Side-chain swaps in a minibinder for the major tail protein

Target, the major tail protein: MSKSTVVIADRLLCDDRDIGDYVKLTLPELKWKTDTMTGAGIGGDIDVPLYGLAEAMSCQIDLRSVSAENAALVMTPGAHKIEARFNRNAMKSDGSVIKAGTKVFMTGFSAGLSAGSVQRGSAMEGNASLSVYRYRWVEDGQELFLVDQVNQKVKVKGRDYSDALQV

Starting binder: DDDDDDDENERQRKLLRSQILLPIEGNIIIQLIKKIRKTTDKEERKRLIKNLIILLKEFKETKIEYIEYKQ

Structure prediction before any mutation:
Amino acid sequence: MSKSTVVIADRLLCDDRDIGDYVKLTLPELKWKTDTMTGAGIGGDIDVPLYGLAEAMSCQIDLRSVSAENAALVMTPGAHKIEARFNRNAMKSDGSVIKAGTKVFMTGFSAGLSAGSVQRGSAMEGNASLSVYRYRWVEDGQELFLVDQVNQKVKVKGRDYSDALQV
Amino acid sequence: DDDDDDDENERQRKLLRSQILLPIEGNIIIQLIKKIRKTTDKEERKRLIKNLIILLKEFKETKIEYIEYKQ
């Protein structure tokens, strides 16, 4: 019963091609262990490794209608670049609001077809799950954050903190 | 001028930003502290401490906003 951020973006692109008729997008969860978020603050010896973010980062695209073209987009092995564009305010499942003018970028490997099968629950179930290693959020043209586990880069509000990740 | 709720939209946007940023900022702080403890070069250590001070200030402000607006 993990909390999932489910949204419907106004446009959803995979590898710069509009996916078109999709049902929903589940965004990566950026959540640490509860004791990092809930109470201790920074003063303790809390050993929270950064790869927890990478291991927690996944996204899922549910397709309304699977065609040979969008099946190839979401089922092709390798890295895929997902871009979600929000032209109107969008409410997340927790009641918070993604502001119009937001773009969300995710790069990852296809991971949701681990047995090559799609679970059946309706007539046109097709979904793609990606193991996301690069996650970037832009509001009104300003980057809120970038996390890139492959290139060991992290930026917050335009300031580069990647030195923290390097040996 | 039609948007009566601009202040409430901005409040909800700040709440979302805080929810996203707190775990990221907190993790970077922890990693900076670990790296500072391992760093022996004095000039590099100074640079890392400067970054830590900046981020601690940012984290405090983000945490205050989260507590204020999460209701």

All structures and binding outcomes here are predictions, with no experimental affinity data behind them.

What happens when L21N and K35M are made together in the binder's first helix? Result: the variant comes out behind in the prediction, and the starting design remains the current lead. L21 lies against target L144, while K35 hydrogen-bonds to the backbone of target D163 and Q166. The variant has no reliable placement on the target. Losing a greasy contact or a hydrogen-bond donor could each be responsible.

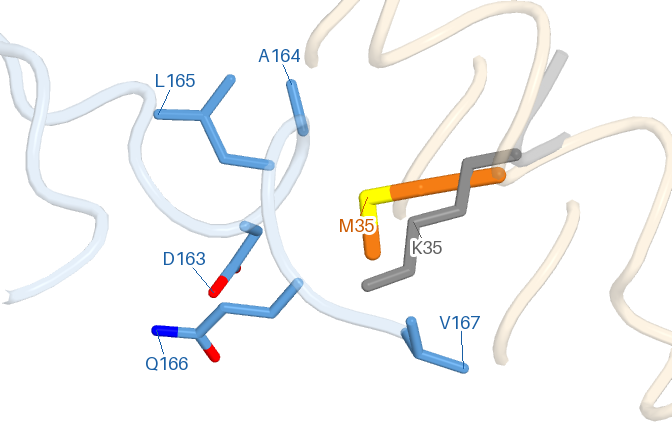
K35M near target D163, A164 and Q166, with the variant overlaid on the earlier pose; in close-ups the old side chain is gray, the new one orange and the target blue. Dashes in these pictures mark polar contacts in a single prediction; the discussion ignores those that don't recur across predictions.

How does L22N, in the same helix, fare? Result: it is predicted to impair binding and is dropped. L22 has no consistent contact with the target, so the interface does not explain why the variant fails to dock convincingly. Asparagine may simply support the helix less well than leucine.

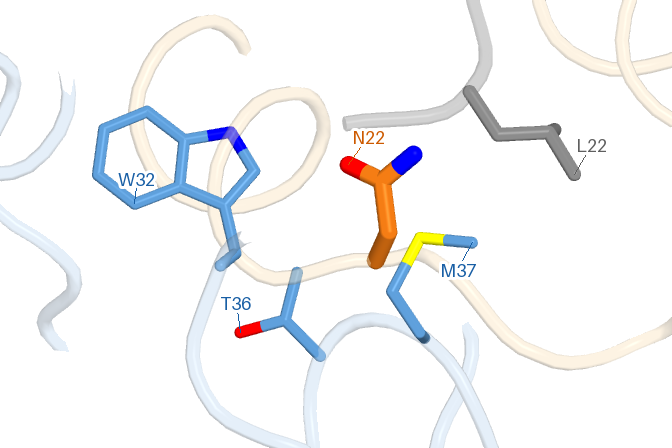
L22N overlaid on the earlier pose, near target W32, T36 and M37.

What about an aromatic ring in the first helix, I29F? Result: this variant is less likely to bind, by the model, and is set aside. I29 also lacks a steady target partner, yet the pose becomes uncertain. The bulkier ring might disturb the binder's own packing.

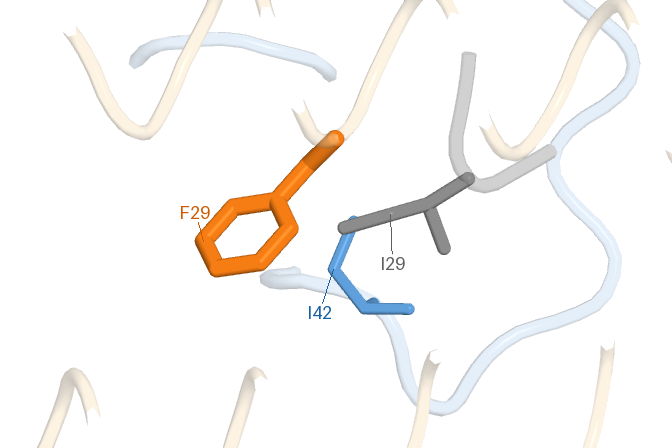
I29F overlaid on the earlier pose, with target I42.

What does the neighboring swap I28M do? Result: it is expected to reduce affinity, so the starting design stays. I28 rests on target V154 and Y161, whereas the methionine variant finds no dependable pose. A longer, more flexible chain may fit this hydrophobic patch poorly.

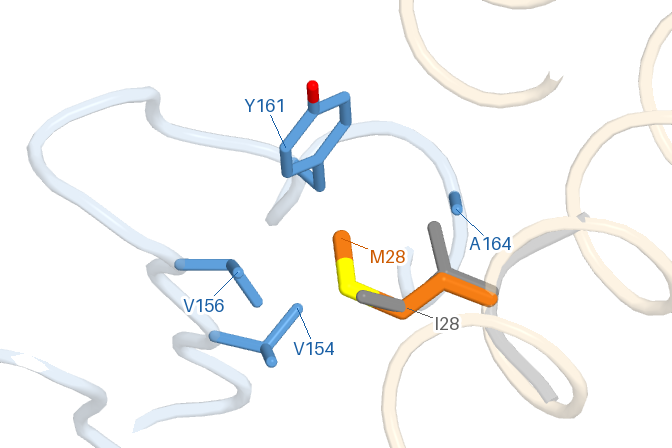
I28M overlaid on the earlier pose, among target V154, V156, Y161 and A164.

What if N27P in the first helix is paired with L48Y in the second? Result: the pair comes out ahead in the prediction and becomes the current lead. Proline keeps asparagine's contact with target W32, offering the tryptophan a nonpolar ring. Tyrosine settles against target D163, which leucine only grazed. Binder L32 also gains target Y161, while binder R13 loses its salt bridge to target E139. Neither swap can be credited separately.

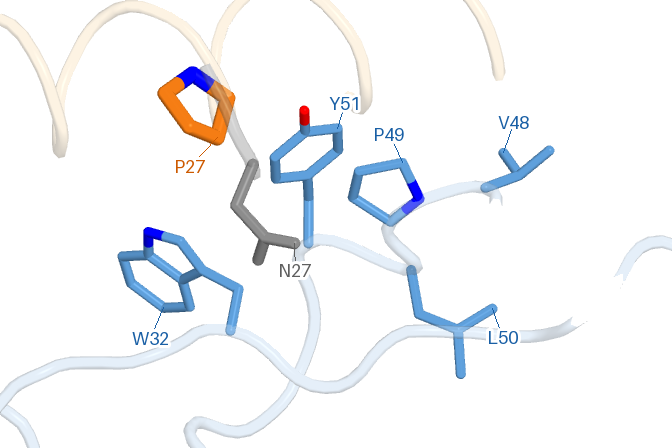
N27P with target W32, V48, P49, L50 and Y51.

How does the smaller side chain of I28V do? Result: it is predicted to improve binding and is carried forward. Valine touches the same target residues, V154 and Y161, and binder I24 loses contact with target W32. The contacts offer no clear explanation, though a shorter branched group may let the helix sit more comfortably.

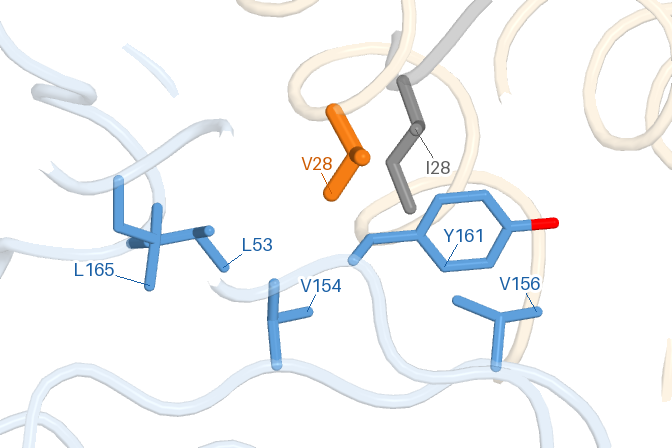
I28V among target L53, V154, V156, Y161 and L165.

What comes of shortening a first-helix amide with Q31N? Result: the variant falls far behind in the prediction and is discarded. Q31 leans on target A164, but with asparagine the binder has no trustworthy placement. Both side chains end in an amide, so the loss may reflect shorter reach or asparagine's weaker preference for helices.

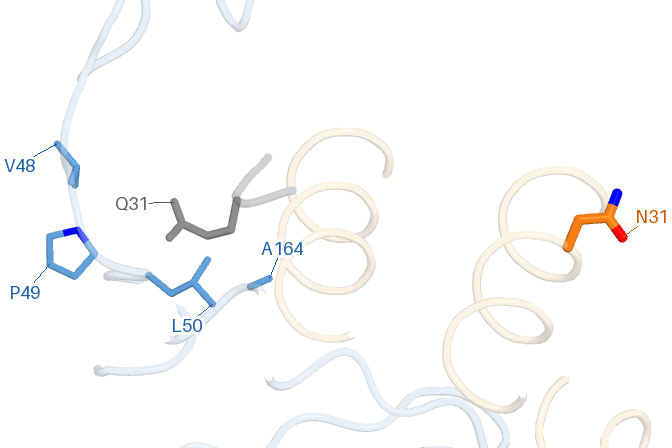
Q31N overlaid on the earlier pose, near target V48, P49, L50 and A164.

And K38Y, toward the end of the first helix? Result: it is expected to reduce affinity sharply, leaving the current lead in place. K38 forms a salt bridge with target D47, while the uncharged tyrosine finds no lasting partner. The binder shifts, and its Q12 and L16 leave target S96. The charge pair may help hold this pose.

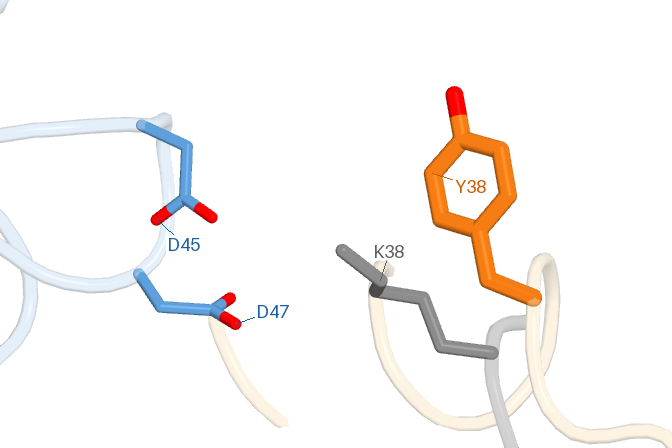
K38Y beside target D45 and D47.

What happens when R17N in the first helix accompanies the reversion Y48L? Result: the variant is much less likely to bind, by the model, and is not kept. R17 pairs with target E139 and touches target L144, though it sits near the like charge of target K157. Asparagine keeps L144 and hydrogen-bonds to target R88, but gives up the salt bridge. Leucine at binder position 48 still meets target D163. The pose moves, trading contacts with target S96, V97 and K99 for new ones at D140, L144 and K157. The lost salt bridge is a plausible cost, but either swap could contribute.

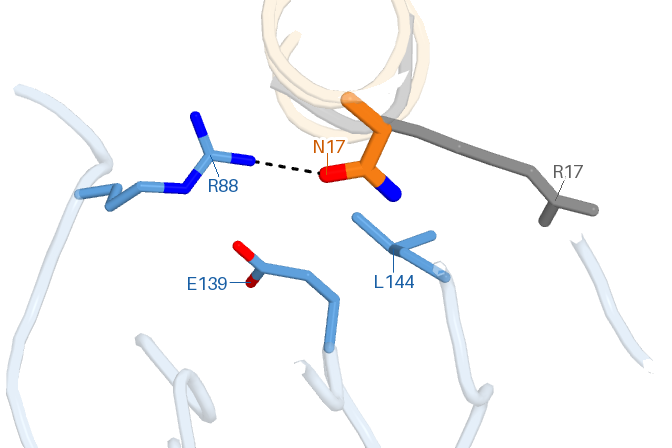
R17N with target R88, E139 and L144, the old binder overlaid on the new pose.

How does V28L compare? Result: it is predicted to impair binding severely, and valine stays. Leucine still meets target V154 and Y161, and binder L21 and I24 even gain target K157 and W32, respectively, so lost contacts are not the explanation. With valine ahead of isoleucine, and both methionine and leucine faring poorly, this site seems to prefer a compact side chain branched close to the backbone.

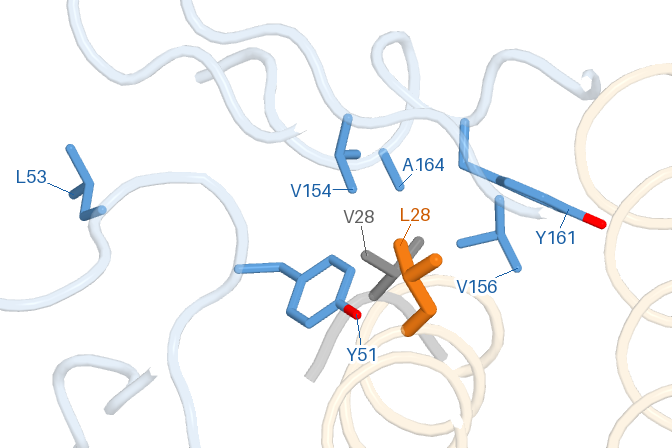
V28L among target Y51, L53, V154, V156, Y161 and A164.

What does I54L do in the second helix? Result: it comes out behind in the prediction and is dropped. Both isomers lie against target R159, but binder N51 loses its hydrogen bond to that arginine. The altered branching may nudge R159 away from its partner.

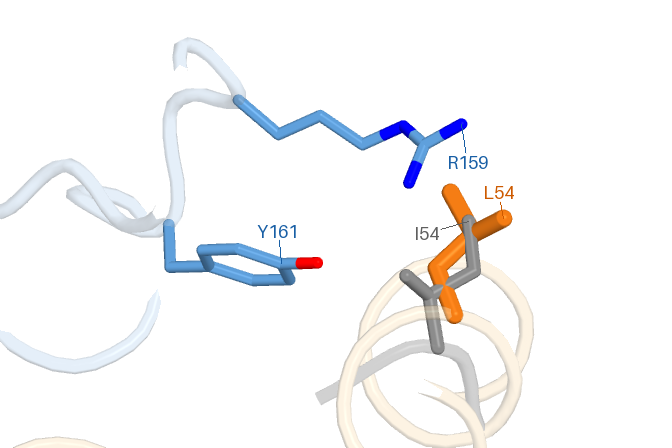
I54L next to target R159 and Y161.

What about a hydrophobic replacement, Q31I? Result: it is expected to lower affinity, so glutamine remains. Isoleucine keeps target A164 and adds target L53, so the contacts leave the setback unexplained. Together with Q31N, it suggests that this position prefers glutamine's longer, flexible chain.

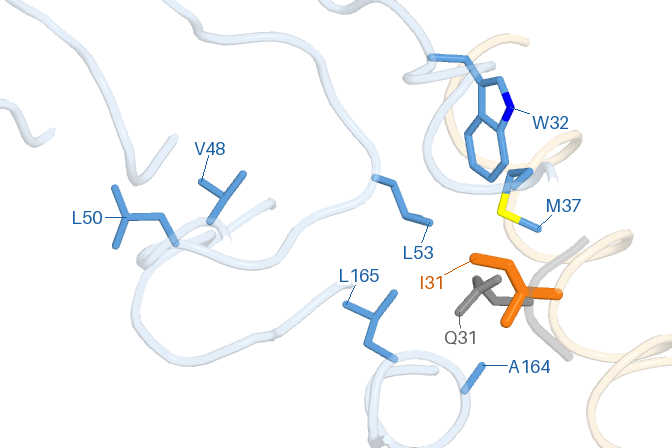
Q31I with target W32, L50, L53, A164 and nearby residues.

How does L32H, one residue along, turn out? Result: the variant lands far behind in the prediction and is set aside. L32 nestles against target Y161 and A164, while the histidine variant has no well-defined pose. A polar ring probably suits this nonpolar surface poorly.

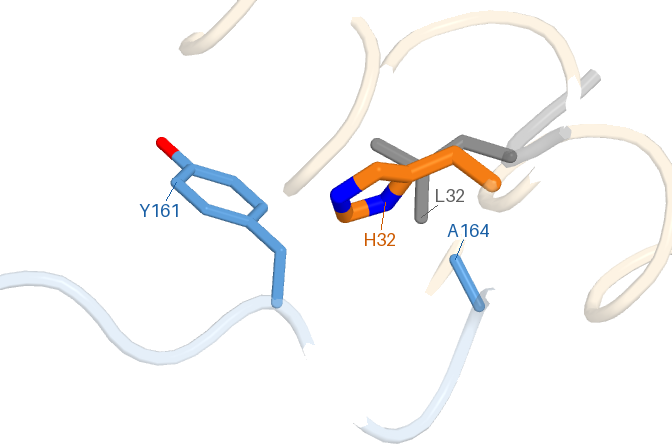
L32H overlaid on the earlier pose, beside target Y161 and A164.

What does R17F do on its own? Result: it is predicted to impair binding greatly and is not adopted. Phenylalanine removes the like charge near target K157 and could in principle cover target L144, but it cannot form a salt bridge with target E139. No reliable pose emerges. Both variants lacking R17 fare badly, consistent with that charge pair mattering.

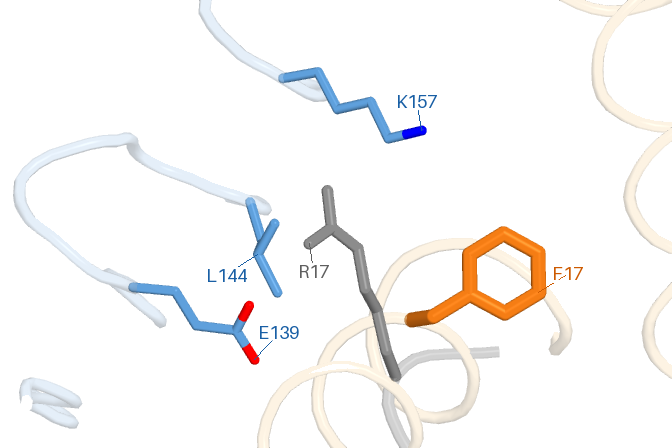
R17F overlaid on the earlier pose, near target E139, L144 and K157.

What follows from P23K, within the first helix? Result: the variant is more likely to bind, by the model, and becomes the current lead. P23 touches target L30 and makes a backbone hydrogen bond to target W32, whereas lysine only brushes them. The binder repositions: its R13, R17 and L21 gain target F86, W137 and F145, respectively, while contacts with target S96, V97 and K99 disappear. Removing proline may relax the helix, so the benefit probably lies in the new seating more than in lysine's own contacts.

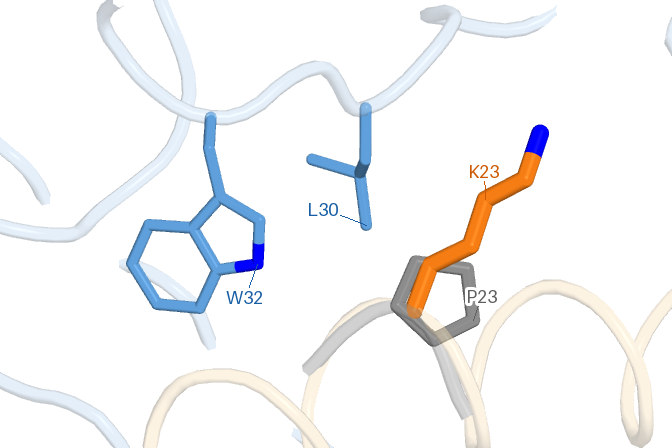
P23K beside target L30 and W32.

And what of I20L, a turn earlier? Result: it is expected to enhance affinity and is kept. Leucine retains isoleucine's contacts with target L30, Y135 and F145 and adds target W137. Binder K14 also gains a salt bridge to target E139. Leucine's branching, farther from the backbone, may fill this aromatic patch better.

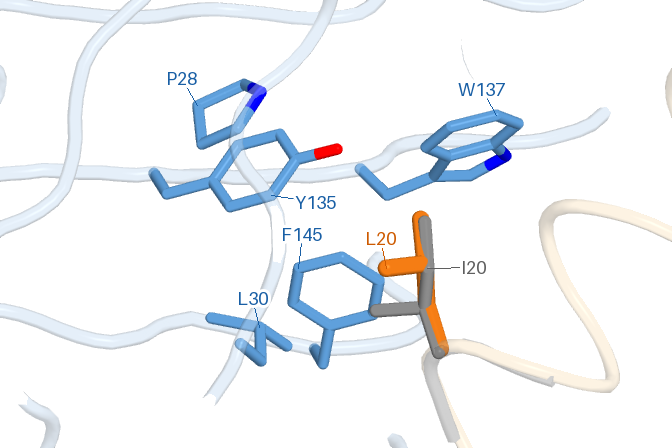
I20L among target P28, L30, Y135, W137 and F145.

Which design is best overall? The one carrying I20L, P23K, N27P, I28V and L48Y, which comes out far ahead of the start in the prediction and has a confidently modelled interface.

Final binder: DDDDDDDENERQRKLLRSQLLLKIEGPVIIQLIKKIRKTTDKEERKRYIKNLIILLKEFKETKIEYIEYKQ

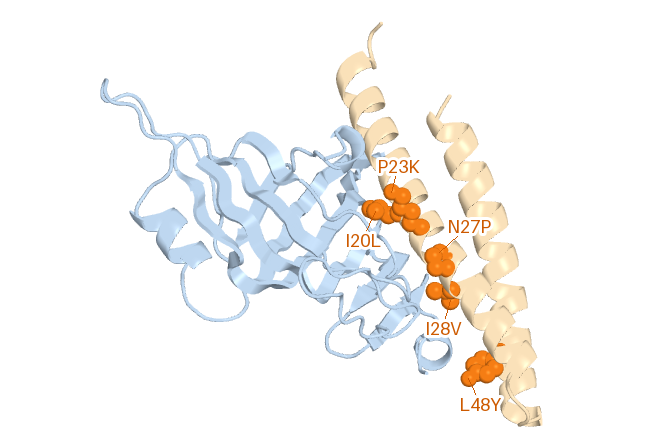
The final complex, with the target pale blue, the binder pale orange and side chains that differ from the start as orange spheres.

What does this target want from a binder? The predictions favor a first helix with closely fitted nonpolar side chains: leucine at 20 against the target's aromatic Y135, W137 and F145, compact valine at 28 against target Y161, and leucine at 32 on target Y161 and A164. They favor glutamine at binder position 31 and lysine over proline at 23. Binder P27 on target W32 and Y48 on target D163 are supported as a pair, as is keeping binder L21 and K35.

Around this core, the predictions favor arginine at binder position 17 facing target E139, and isoleucine at 54 against target R159. Binder R47 and E58 pair with target D163 and K157, though neither was varied. The swaps to avoid, by the model, are longer side chains at 28, histidine at 32, asparagine or isoleucine at 31, and loss of charge at 17 or, in the earlier pose, 38. Even binder L22 and I29, with no steady target contact, appear worth preserving.